Client: My target is a DUF721 domain-containing protein from Laceyella, possibly one domain of it: MAKYRFWIQKWIEQAHTPAAATWFGQAEWRVERQQIEVVFANPAVWQMARERELDSLIAKYYRRITGQEVPVRLTFRGERGTDHL

My starting design is a 93-residue minibinder: RRRLRRVKRRFRRYLRRFLRELFREFPELREEEEEIEEEGEEAIEESDEDLLKLKKELEKKHEFDEEDEEELFDEMFSKVFRPLFRLFERIMQ

Here is the predicted structure of the unmutated complex.
């Protein structure tokens, strides 16, 4: 899990923007059933990541590294339990 | 050529920084530091033919510019990053 994060982050930093270090540094990286979920606690960073299509970038570089296409989701999860059941 | 040598020199600087950060993130890799550094250098040298081909293709379309130089860098990055990652996977397995 964490091992792919480092490599994907560095690739995105090099190919697109050094701001990727901030996005990955402020998010929780989760891998579940061949799905990558990137969970943000900060809504402004989450919105910026969505606007910059970070999910597409992660999927692109994950495919280049592993040869597999996996779905990527960018999720916001506040400390107060923002899932509002 | 001088342009290709510049790209390689720039990439070697990047690679040194990258590996320093890699060893900070995964300290267990330090036991394999020499093998990892050697793999990276070997991959750089093995990319020469592909980079020369790409450079010639880019020169056919227009005069070589800074965007073309970045394309060469990105190609070298892809050529080196993959073998390094495969070695990383073997070590961490």
């Amino acid at each position: 899990m964490a091992k792919y994060r480092f490599w994907i982050q560095k690739w995105i930093e090099q190919a697109h923007t050094p701001a990727a270090a901030t996005w990955f540094g402020q998010a929780e990286w989760r891998v579940e059933r061949q799905q990558i979920e990137v969970v943000f606690a900060n809504p402004a960073v989450w919105q910026m990541a969505r606007e910059r299509e970070l999910d597409s970038l992660i999927a692109k570089y994950y495919r280049r590294i592993t040869g597999q296409e996996v779905p990527v989701r960018l999720t916001f999860r506040g400390e107060r339990g923002t899932d509002h059941l | 050529r001088r342009r290709l040598r510049r790209v390689k020199r720039r990439f070697r600087r990047y690679l040194r920084r990258f590996l320093r950060e890699l060893f900070r993130e995964f300290p267990e890799l330090r036991e394999e530091e020499e093998e990892i550094e050697e793999e990276g250098e070997e991959a750089i040298e093995e990319s020469d033919e592909d980079l020369l081909k790409l450079k010639k293709e880019l020169e056919k379309k227009h005069e070589f510019d800074e965007e073309d130089e970045e394309e060469l860098f990105d190609e070298m990055f892809s050529k080196v990053f993959r073998p390094l990652f495969r070695l990383f996977e073997r070590i961490m397995q």

Where do they meet?

Consultant: At a helical patch where the target's aromatic Y4, F6, W7 and W11 lie among K3, R5, K10, Q14, R64 and I65. Binder helix 1 covers F6, W7 and K10, while helix 4 runs along Y4, W7, W11 and Q14. These structures and binding effects, however plausible, are computed rather than measured.

Client: Is complex formation favoured or disfavoured by F77M in the binder?

Consultant: Favoured, in the prediction, so this mutant becomes the template for further mutations. On helix 4, F77 lies against target W11 and Q14. Methionine keeps W11, and its flexibility may let neighbours settle: binder S78 now reaches W11, Y14 meets target Q14, and D74 pairs with target R64, although E25 loses its salt bridge to target R5.

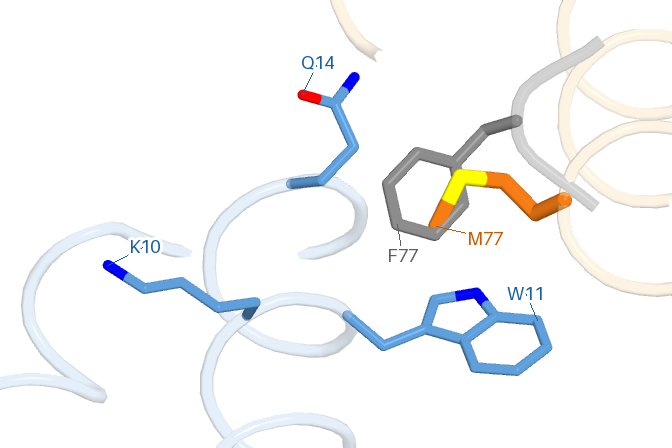
F77M with target K10, W11 and Q14, showing the old side chain in gray, the new in orange and target residues in blue. Dashes in these pictures mark polar contacts in a single prediction; the text counts only contacts that most of the models share.

Client: Briefly: F85H and binding?

Consultant: No real effect is predicted, so F85 stays. Either ring on helix 4 touches target Y4, W7 and I65, suggesting that this spot tolerates some polarity.

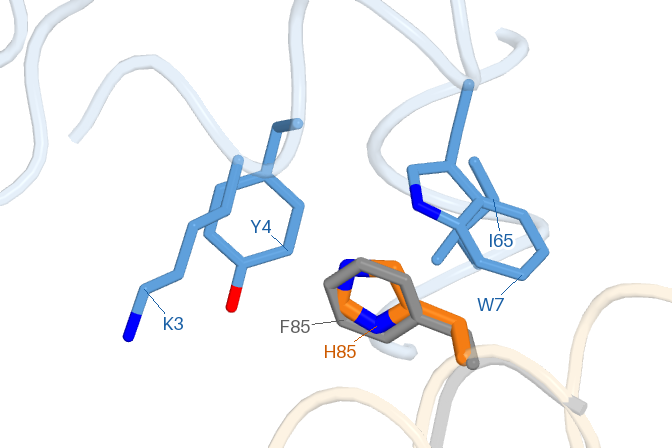
F85H with target K3, Y4, W7 and I65.

Client: Suppose I introduce F26Y, S78T and F85T. What happens?

Consultant: Predicted binding increases, and all three join the template. Each keeps its target partners: F6 for loop residue 26, W11 for 78, and Y4, W7 and I65 for 85. Binder R82 gains packing against target R64 and I65, and E89 against Y4. Helix 4 may sit more snugly, but no single mutation can take the credit.

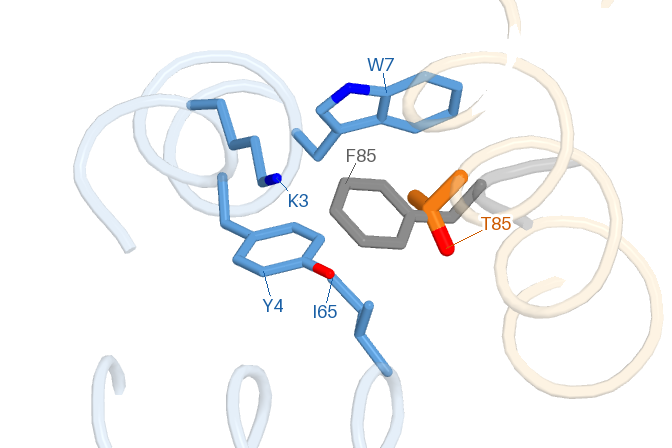
F85T with target K3, Y4, W7 and I65.

Client: Do T78W and E89F favour the complex?

Consultant: They strongly disfavour it in the model, which cannot place the binder reliably. Tryptophan may crowd target W11, where threonine fits, and phenylalanine cannot make E89's hydrogen bond to target Y4.

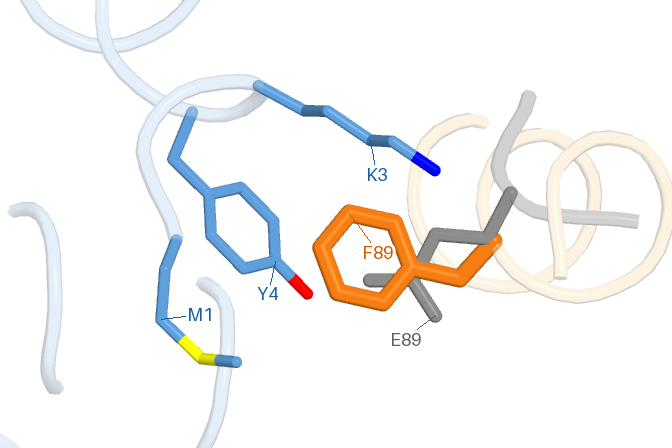
E89F with target M1, K3 and Y4.

Client: F18V with F88Q, and binding?

Consultant: They are predicted to improve it, and both enter the template. On helix 1, valine keeps target F6 and W7 but releases K10, which gains contacts with binder Y14 and E21. On helix 4, glutamine trades packing against target K3 and W7 for a hydrogen bond to W7. Less bulk around W7 may help, though the two effects cannot be separated.

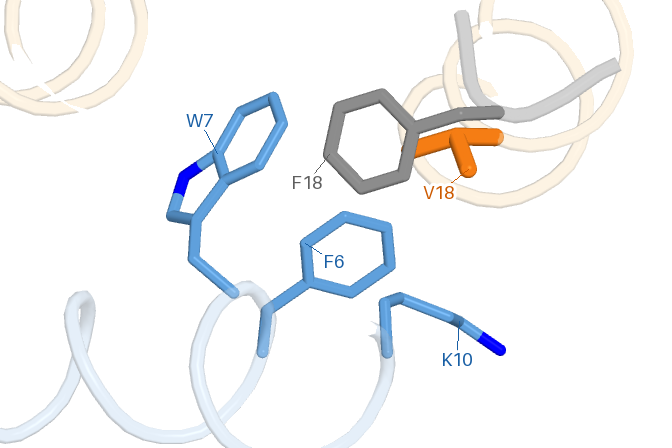
F18V with target F6, W7 and K10.

Client: What happens if I introduce R17H, V18F and L84F?

Consultant: Predicted binding falls sharply, with no dependable arrangement of the complex. In the template, R17 only grazes target Q14, whereas V18 and L84 both touch target W7, so two added rings might overcrowd it.

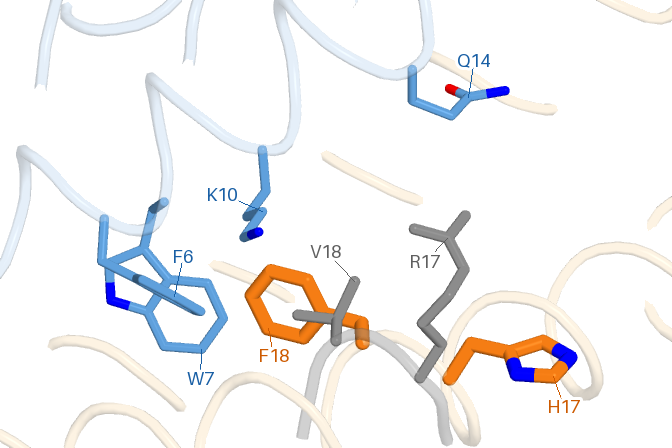
V18F and R17H with target F6, W7, K10 and Q14.

Client: Is the complex favoured or disfavoured by E21D?

Consultant: Neither, by prediction, so E21 stays. The shorter acid on helix 1 still touches target F6 and keeps the salt bridge to K10.

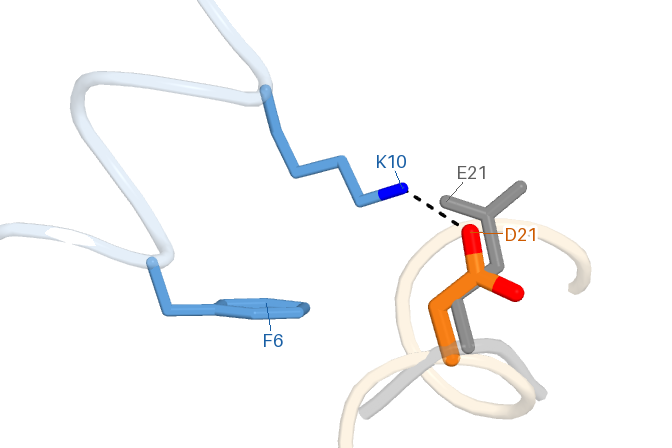
E21D with target F6 and K10.

Client: Briefly: K55L?

Consultant: No appreciable effect is expected, and it is not kept. Neither side chain at this helix 3 position steadily contacts the target. Elsewhere, binder Y26 loses a hydrogen bond to target R5, apparently at little cost.

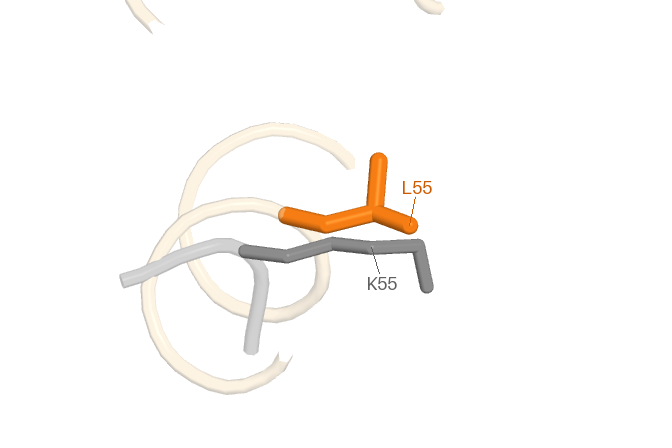
K55L, with no target residue close enough to draw.

Client: Say I introduce Y14F and E89D. What happens?

Consultant: Modelled binding stays put, as does the template. On helix 1, F14 still meets target Q14 but lacks the hydroxyl that bonds to K10's backbone. D89 keeps the hydrogen bond to target Y4 and adds a salt bridge to K3, while binder Y26 and D74 lose their links to target R5 and R64. Gains and losses may cancel.

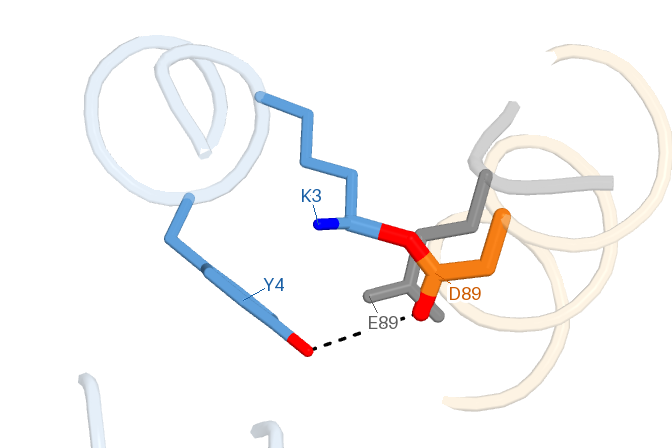
E89D with target K3 and Y4.

Client: Do E21K, D74V and L84I favour or disfavour the complex?

Consultant: They are predicted to disfavour it heavily. K21 replaces the salt bridge to target K10 with a like charge. V74 gives up both a hydrogen bond to target W11 and the salt bridge to R64. I84 still touches target W7, so the lost acids are the likelier causes.

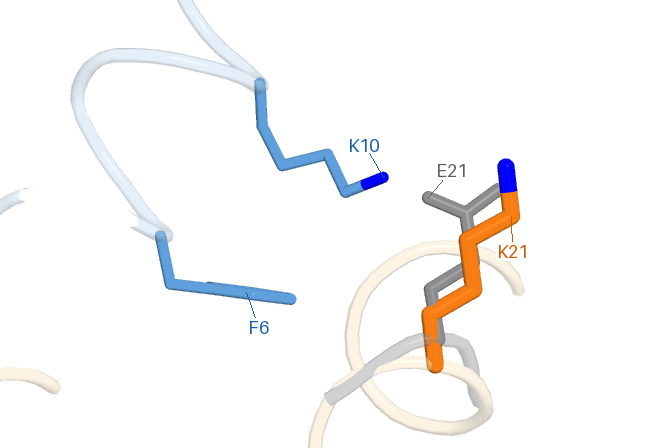
E21K with target F6 and K10.

Client: E38Q and binding?

Consultant: Essentially no computed effect, so E38 stays. Charged or neutral, this helix 3 residue has no lasting contact with the target.

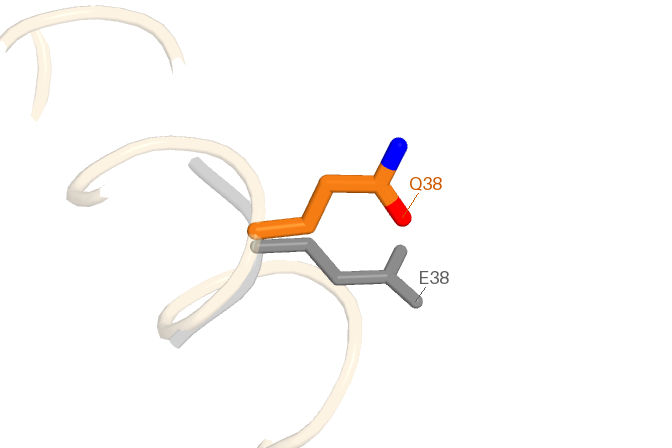
E38Q, with no target residue near enough to show.

Client: What if I introduce R17L, F81K and T85I?

Consultant: Expected binding drops steeply. On helix 4, F81 rests against target W7, K10 and W11. Lysine still reaches both tryptophans and bonds to W7's backbone, but burying its charge there is probably costly. I85 keeps threonine's partners and L17 loses only a glancing contact, though either could contribute.

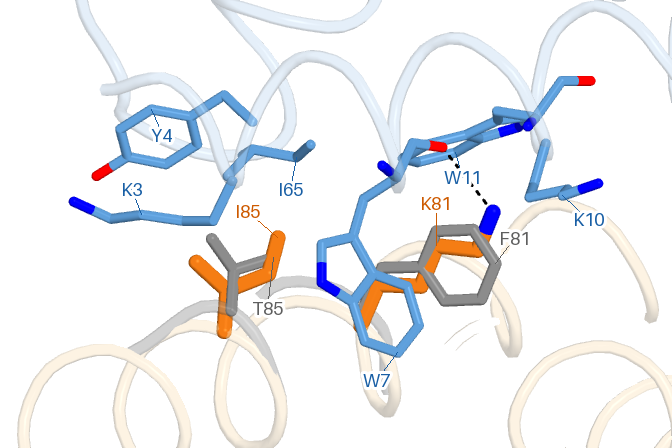
T85I and F81K with target Y4, W7, K10, W11 and I65.

Client: Is complex formation favoured by R82W?

Consultant: Disfavoured, according to the prediction. On helix 4, arginine hydrogen-bonds to the backbone of target R64. Tryptophan instead bonds to the backbone of target I65 and packs against that residue. These contacts don't readily explain the decline.

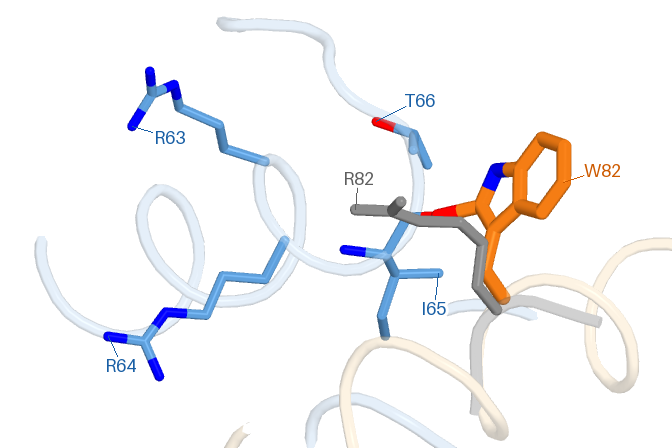
R82W with target R63, R64, I65 and T66.

Client: Briefly: V18I with L22R?

Consultant: They greatly impair predicted binding. Both helix 1 positions keep target F6 but lose W7, and binder E21 no longer packs against F6 and K10. A charge in place of leucine plausibly disrupts this hydrophobic patch.

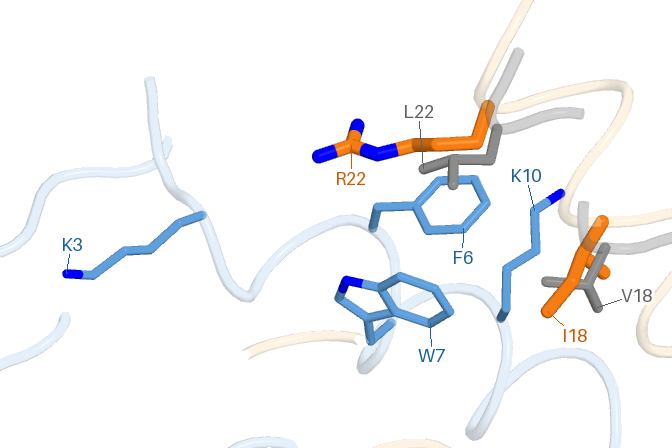
V18I and L22R with target K3, F6, W7 and K10.

Client: Suppose I introduce Y26N, M77W and L84T?

Consultant: Computed binding decreases greatly, and the binder's placement becomes uncertain. Judging from the template, asparagine may cover target F6 poorly, tryptophan may crowd W11 and Q14, and threonine offers W7 less hydrophobic surface.

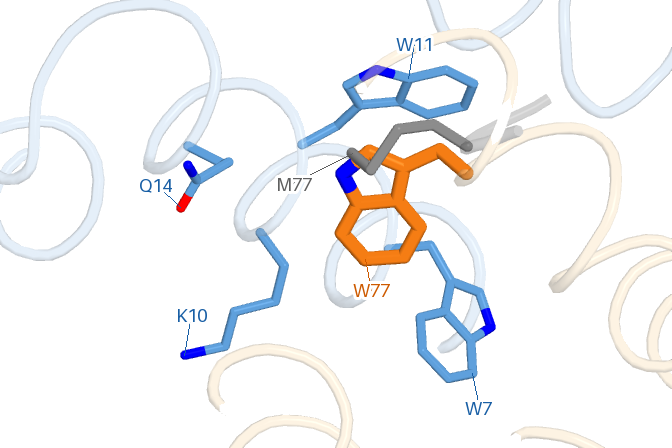
M77W with target W7, K10, W11 and Q14.

Client: Is the complex favoured or disfavoured by Y14R, L22M and L84V?

Consultant: Strongly disfavoured in the prediction, with no trustworthy structure to inspect. Arginine would bring positive charge near target K10, whose backbone Y14 bonds to. The other mutations might loosen the fit that L22 makes with target F6 and W7, and L84 with W7.

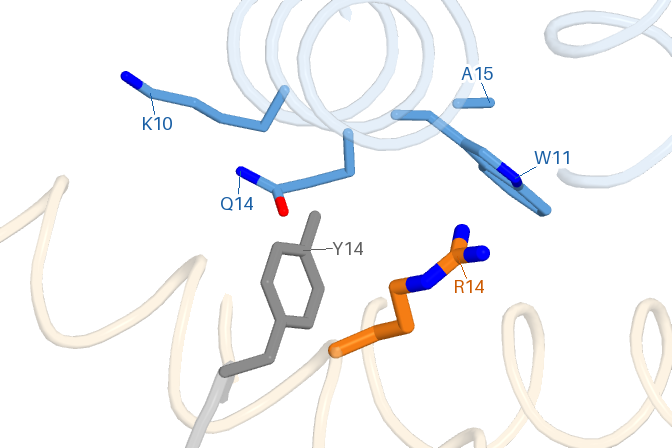
Y14R with target K10, W11, Q14 and A15.

Client: V18K, D74S and R82L, and binding?

Consultant: They are expected to impair it severely. K18 leaves target F6 and W7 and sits beside the like-charged K10, while binder L22 also loses W7. S74 loses the links to target W11 and R64, and L82 swaps the backbone bond to R64 for contact with I65. Any of these could contribute.

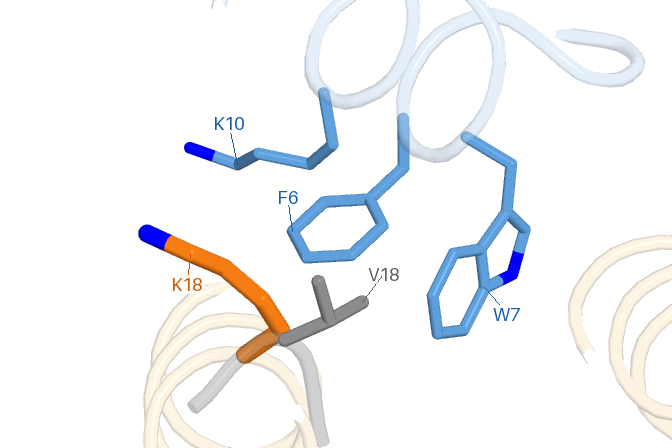
V18K with target F6, W7 and K10.

Client: Which design comes out best overall?

Consultant: The template carrying F18V, F26Y, F77M, S78T, F85T and F88Q. Its interface is confidently modelled, and it is predicted to bind far better than the starting design: RRRLRRVKRRFRRYLRRVLRELFREYPELREEEEEIEEEGEEAIEESDEDLLKLKKELEKKHEFDEEDEEELFDEMMTKVFRPLTRLQERIMQ

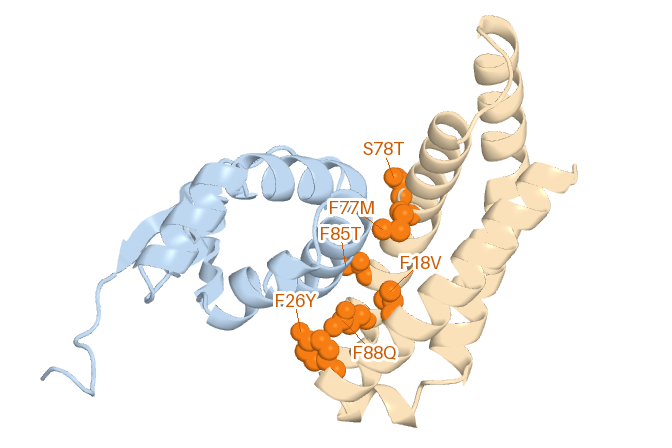
The whole final complex, with the target in pale blue, the binder in pale orange and the changed side chains as orange spheres.

Client: So what does this target want from a binder?

Consultant: The predictions favour well-fitted hydrophobic cover for target F6, W7 and W11. The binder supplies it with aliphatic side chains at 18, 22 and 84, flexible methionine at 77, compact threonines at 78 and 85, and rings at 26 and 81.

Around that core, they favour polar partners: acids at binder 21 and 74 for target K10 and R64, and an acid at 89 for Y4. Binder Q88 hydrogen-bonds to target W7, and Y14 and R82 to the target's backbone.

They argue against positive charge at binder 18, 21, 22 and 81, tryptophan at 82, and added large rings at 18, 77, 78, 84 and 89. Apart from R82W, those warnings rest on combined mutations, so the blame at any one position remains an inference.